Nanobody mutations against a DNA-binding protein

The target is a DNA-binding protein, or possibly one domain of it: MAETPDVRPVGDLPNEIGKTAARELSVHGITSLEQVARHSRKELLAIHGVGPKAVTILGEALAAQGLDYTGP

The starting binder is a nanobody, numbered sequentially along its chain: QVQLQESGGGLVQPGGSLTLSCAASGYTSSILATGWFRQAPGKENEGVAAIGRSISSGTYADSVKGRFTISRDNAKDTVYLRMNSLKPEDTAIYYCASVVPRGGGRGKFDYWGQGTQVTVSS

Backbone model:
């Protein structure tokens, strides 16, 4: 990362997860992709308002940043 | 088993434009994200732009924001990098690379194309 010019964490969650998922994640202190990467898929699915579609889209966004969930 | 093939590189003058293409074949439905990377002579490989399969907007290195646009055409399994306002410092070999799911929860860019040369000569 130090050798990658201009790279900063791209923290914004993709709009495709929808307003409900974004709000519920925010209530749980999850507002950036770095924070998403600290959780498993199961942990996020347990949040009311965060469904399989949102978790799949977040996984794509993590992958685009070279990140991943901690586990299934 | 994903194969990537870049095209569209070439020689341009400063201020010019090029569009690179990354055509994917094989198990393309497994691709989660595609990114563009570049390596200039004597420099480390750096990320330029990336886009998720279901996400409409890309992410970009600060050095290319406002000048480069990543997009995809899912019907053709192709990702594009439109490069405008090219500068000599954009000279590099450009590679596309894709992330596919792995057991164990790590997403890495494991599939790479051969690269296409972009030269911006003043």

All structures and effects on binding are computed predictions, not measurements.

Candidate 1. With A33T and I55V, predicted affinity falls sharply. In the starting design, binder A33 (CDR1) rests against target A63 and A64, while I55 (CDR2) nestles among target P14, E16, I57, E60 and A61. The candidate has no reliable pose, so crowding by threonine and lost reach with valine are only possibilities.

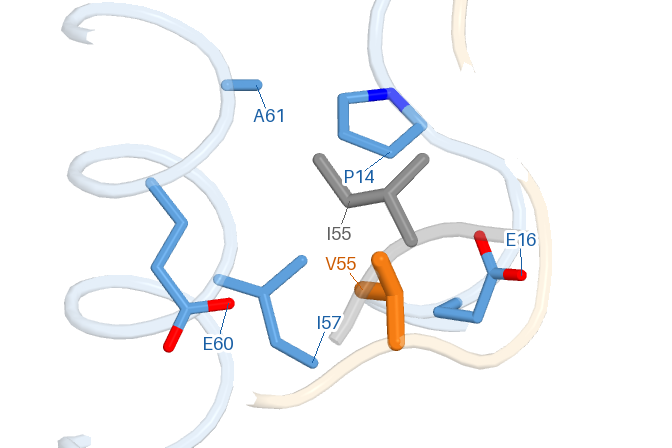
I55V near target P14, E16, I57, E60 and A61, with the old side chain gray, the new one orange and the target blue. Throughout, dashed lines are the polar contacts of just the one model drawn; the text follows the consensus of the predictions, so the two can differ.

Candidate 2. A50L and S56D, both in CDR2, lower predicted affinity steeply. Binder A50 lies against target A64, and S56 hydrogen-bonds to target E16. Leucine may be too bulky, and aspartate would put negative charge beside a glutamate, but no dependable pose emerges to check either idea.

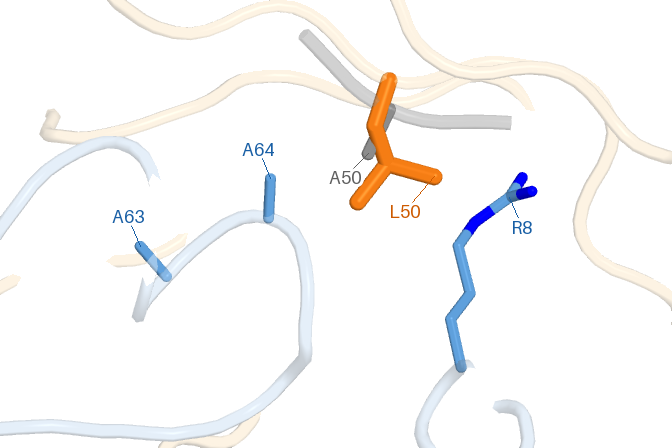
A50L beside target R8, A63 and A64.

Candidate 3. Predicted affinity falls with I51L and R53G in CDR2. Binder I51 only grazes target A64, and R53 makes a backbone hydrogen bond to target E60. Glycine could keep that bond but might loosen the loop; the new pose is too uncertain to tell.

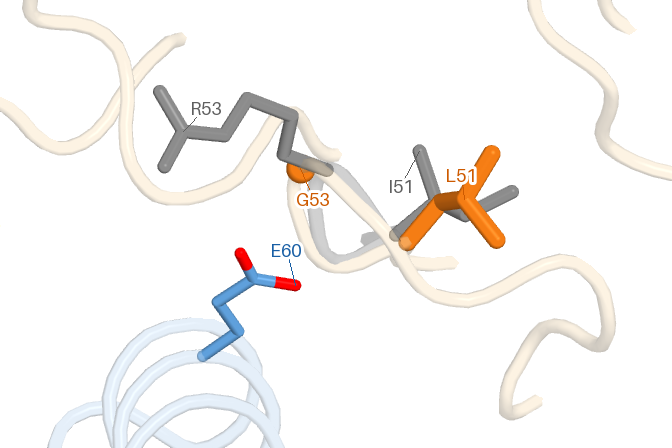
R53G and I51L with target E60.

Candidate 4. A50V with V99M brings a large fall in predicted affinity. Binder A50 and V99 (CDR3) sit against target A64 and A63, respectively. Helical alanines allow a close approach, which larger side chains may obstruct, though the candidate cannot be placed with confidence.

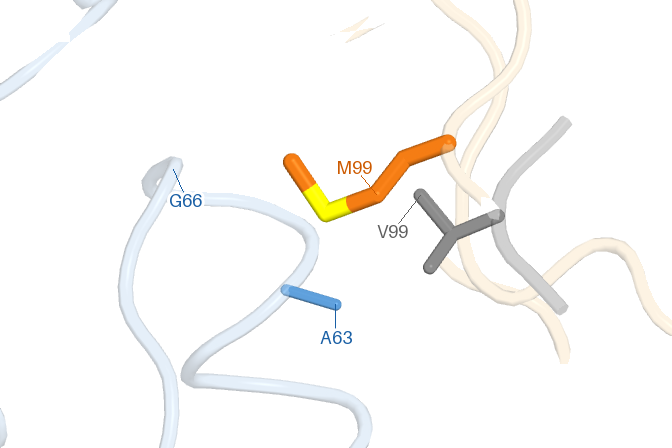
V99M near target A63 and G66.

Candidate 5. For L32I and R53E, predicted affinity falls. Binder L32 (CDR1) leans on target A63, and isoleucine branches closer to the backbone. Glutamate at binder position 53 could repel target E60. Without a trustworthy pose, neither explanation is established.

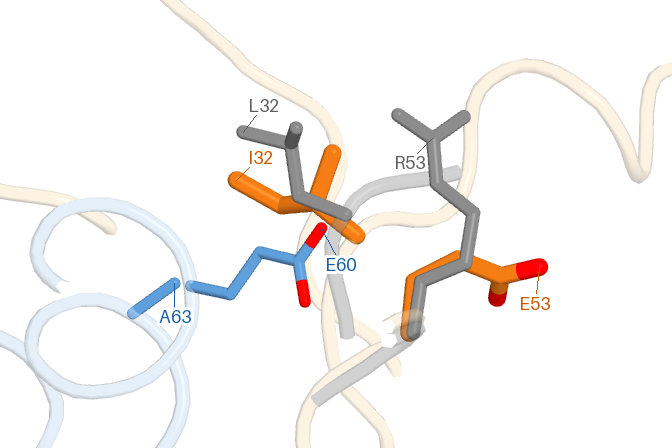
L32I and R53E near target E60 and A63.

Candidate 6. I51T and I55T send predicted affinity far down, with no convincing pose. Both put a smaller, polar side chain into CDR2. Binder I51 hardly meets the target, whereas I55 covers the patch around target P14 and I57, so lost hydrophobic contact there is plausible. A change in the loop's support from position 51 could also matter.

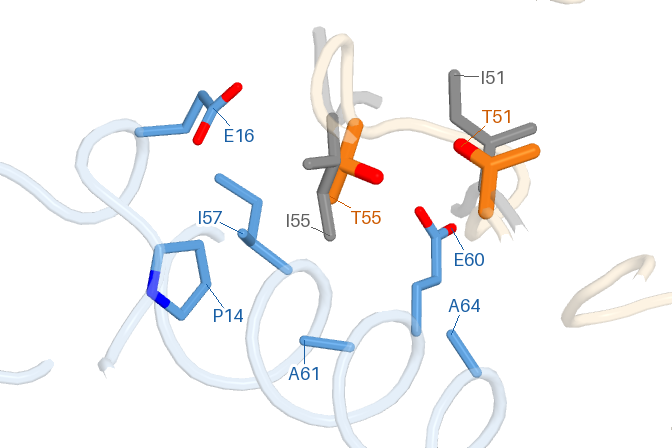
I55T and I51T with target P14, E16, I57, E60, A61 and A64.

Candidate 7. Under S54F and I55L, predicted affinity falls heavily. Phenylalanine lacks the hydroxyl with which binder S54 hydrogen-bonds to target E60, and leucine reshapes the neighboring hydrophobic contact. The new contacts are unresolved. Isoleucine's exact shape may matter, although each replacement has come with a second mutation.

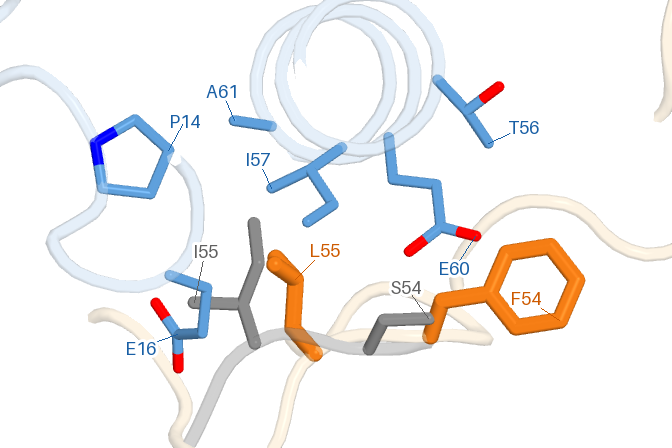
I55L and S54F near target P14, E16, I57, E60 and A61.

Candidate 8. S54Y and G107A produce a steep fall in predicted affinity and no credible pose. Tyrosine's hydroxyl sits much farther out than serine's, probably too far to preserve the bond to target E60. Binder G107 (CDR3) only brushes target G66, L67 and D68, and alanine's effect there is unknown. The starting design remains the working design.

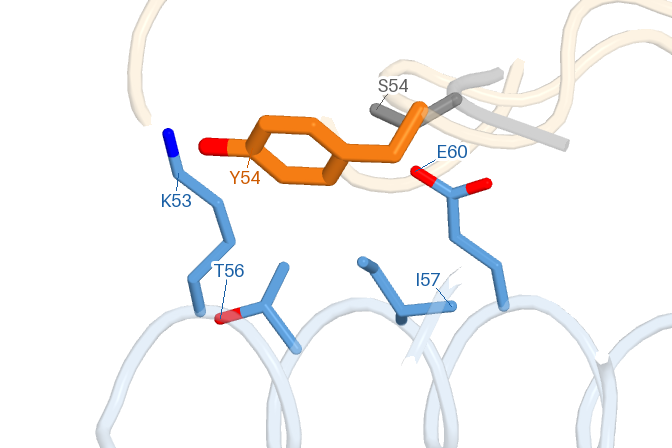
S54Y beside target K53, T56, I57 and E60.

Candidate 9. With R53H and T59V in CDR2, predicted affinity rises. Binder H53 keeps the backbone hydrogen bond to target E60, so arginine is not required for it. Binder V59 trades threonine's hydrogen bond to target Q65 for packing against the same residue, which may suit a nonpolar side chain better. The two effects cannot be separated, and both mutations enter the working design.

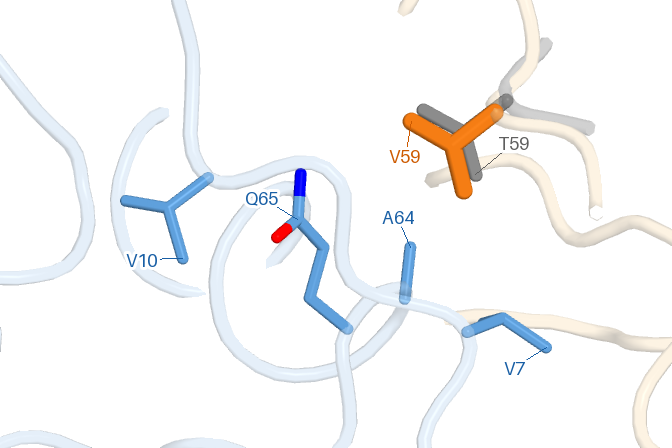
T59V near target V7, V10, A64 and Q65.

Candidate 10. R102P and G107L in CDR3 raise predicted affinity. Binder position 102 has no lasting target contact before or after. Where glycine made only glancing contact, L107 settles against target G59, L62, A63, D68 and Y69 and forms a backbone hydrogen bond to D68.

The pose shifts as well. The backbones of binder G104 and G105 now bond to target R41, and binder V59 reaches target A64, while binder L32 leaves target A63 and binder A33 leaves A63 and A64. Leucine filling a largely hydrophobic patch is the likeliest explanation, though proline may help shape the loop. This becomes the working design.

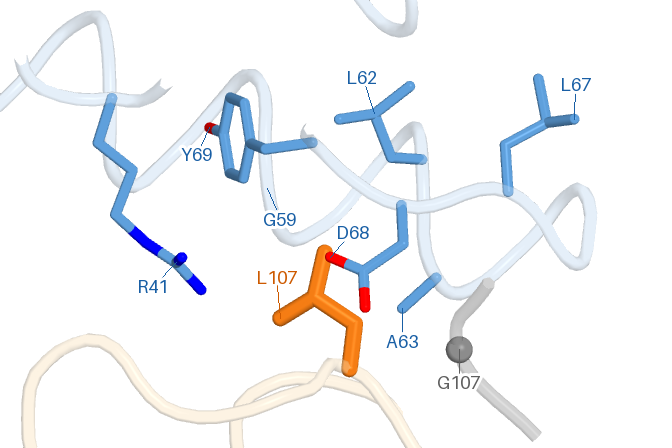
G107L among target R41, G59, L62, A63, D68 and Y69.

Candidate 11. Predicted affinity falls sharply with V59T and F109W. Binder V59 touches target A64 and Q65, but threonine keeps only Q65. In CDR3, F109 rests on target A63, which tryptophan scarcely reaches, and L107 also loses target Y69. Packing thins at both ends of the helix face, and either mutation could be responsible.

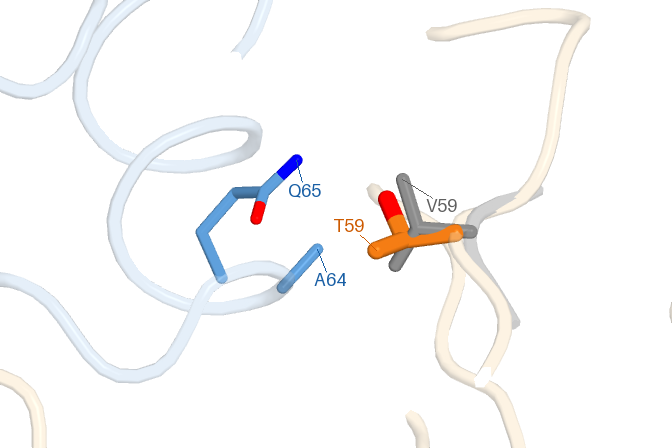
V59T beside target A64 and Q65.

Candidate 12. L32R and L107R cause a large fall in predicted affinity. Binder position 32 lies against target E60 with either side chain. R107 gains a salt bridge to target D68 but gives up target G59, L62, A63 and Y69, and brings its positive charge close to target R41. The pose moves, restoring binder A33's contacts but breaking the bonds from binder G104 and G105 to R41. The salt bridge seems a poor exchange for the hydrophobic fit.

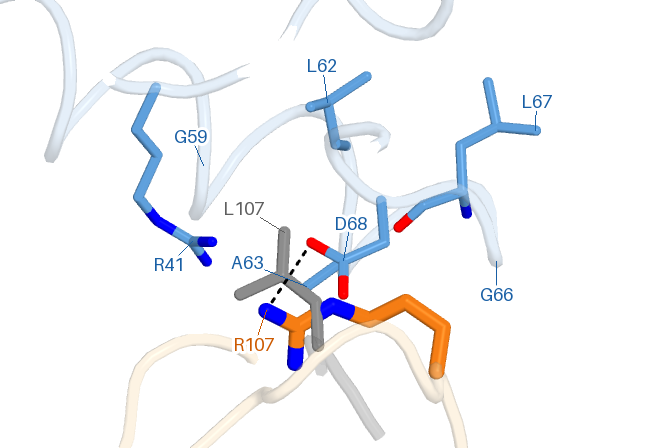
L107R among target R41, G59, L62, A63, G66, L67 and D68.

Candidate 13. With G103P and F109W, predicted affinity rises. Binder position 103 stays clear of steady target contact, and W109 again only skims target A63, so the contacts do not explain the gain. Proline might stiffen CDR3 in a useful shape. Tryptophan is evidently tolerated here, which points toward V59T as the problem in candidate 11. Both mutations join the working design.

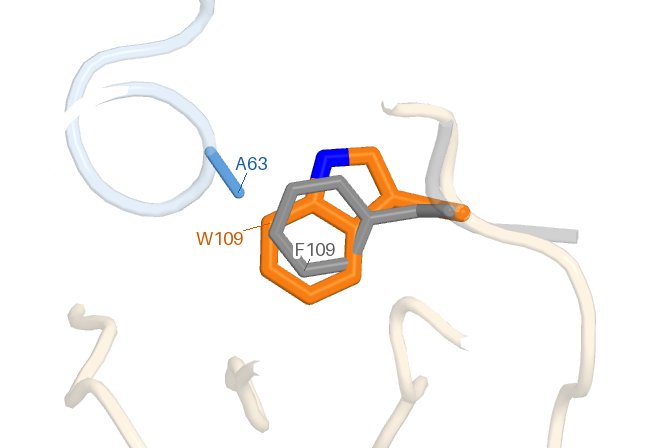
F109W next to target A63.

Candidate 14. L32K and S54R lower predicted affinity. Binder L32 now rests on target G59 and E60, whereas lysine makes only faint contact with target T56 and E60. R54 keeps the backbone bond to E60 and lies along target I57 and E60, but serine's side-chain bond is gone. Neither positive residue forms a salt bridge, so nearby charge apparently does not make up for the lost fit.

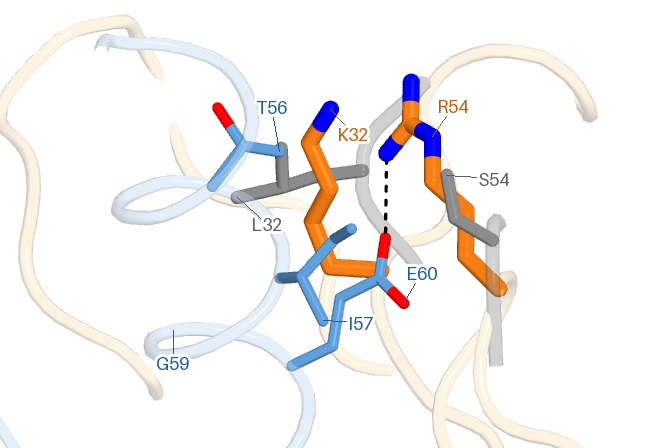
S54R and L32K near target T56, I57, G59 and E60.

Candidate 15. For S54P and V59D, predicted affinity falls a long way, and no reliable pose is found. Proline has neither a hydroxyl nor a backbone NH to offer target E60. Aspartate puts a charge where binder V59 meets the methyl group of target A64. Either could plausibly disrupt CDR2's seating.

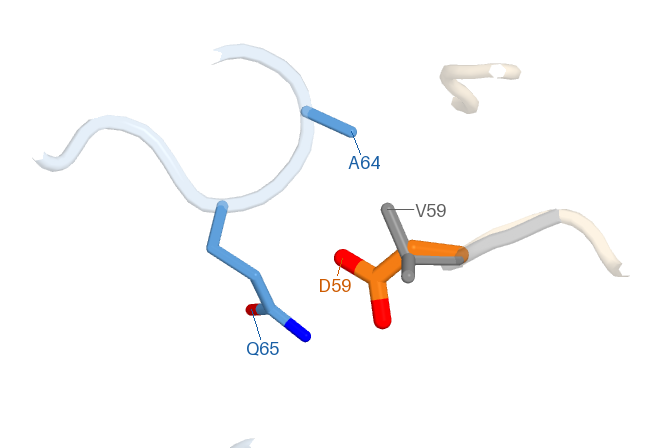
V59D, laid onto the earlier design's pose, beside target A64 and Q65.

Candidate 16. G105E and L107I bring a steep fall in predicted affinity. Binder E105 keeps the backbone bond to target R41 but adds no salt bridge. I107 retains target G59, A63 and D68, including the backbone bond, yet loses L62 and Y69. Leucine's more distant branch probably reaches deeper, although the loss of glycine's flexibility may also contribute.

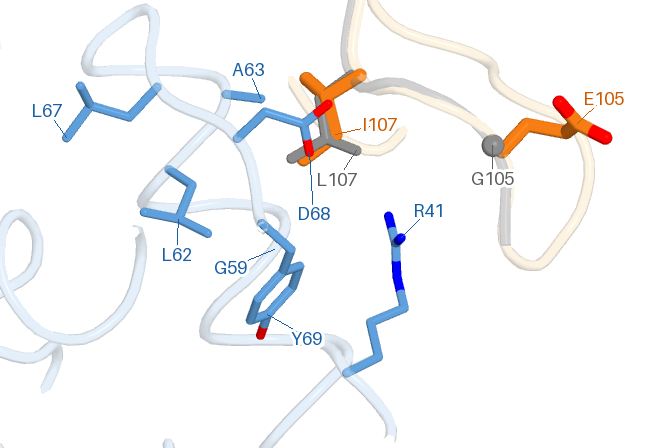
L107I and G105E among target R41, G59, L62, A63, D68 and Y69.

The best design is candidate 13, which carries R53H, T59V, R102P, G103P, G107L and F109W. Its modelled interface is confident, and its predicted affinity is far above that of the start.

Its sequence is: QVQLQESGGGLVQPGGSLTLSCAASGYTSSILATGWFRQAPGKENEGVAAIGHSISSGVYADSVKGRFTISRDNAKDTVYLRMNSLKPEDTAIYYCASVVPPPGGRLKWDYWGQGTQVTVSS

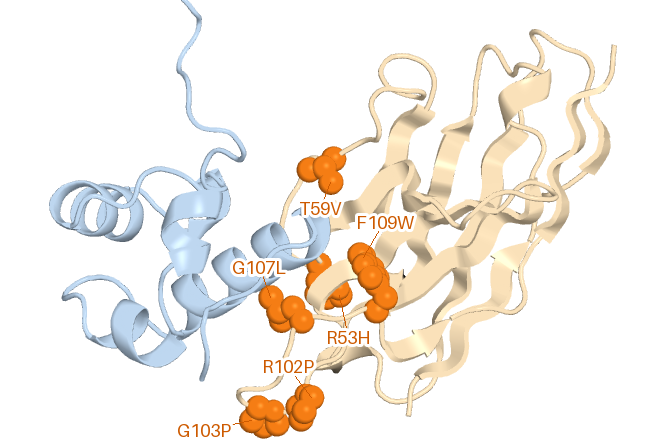
The final complex, with the target pale blue, the binder pale orange and the side chains that differ from the start as orange spheres.

The predictions favor a binder that fits closely along the target helix from T56 to Q65 and grips the residues on either side. In CDR2, they favor isoleucine at 55 against target P14, I57 and A61, flanked by small hydrogen-bonding serines at 54 and 56 for target E60 and E16. Binder H53 adds a backbone bond to E60. Compact nonpolar side chains, binder A50, V59 and V99, suit target A63 and A64, and binder L32 covers target G59 and E60.

In CDR3, they favor leucine at 107, reaching target L62 and Y69. Binder G104 and G105 offer their backbones to target R41, R106 forms a salt bridge with target D68, and prolines at 102 and 103 may steady the loop.

Because every candidate pairs two mutations, these preferences are inferences. The changes to avoid appear to be extra bulk against the helix alanines, replacement of binder S54, polar or charged groups at binder positions 32, 59 and 107, negative charge beside the target's glutamates, and even swaps between leucine and isoleucine at 55 and 107.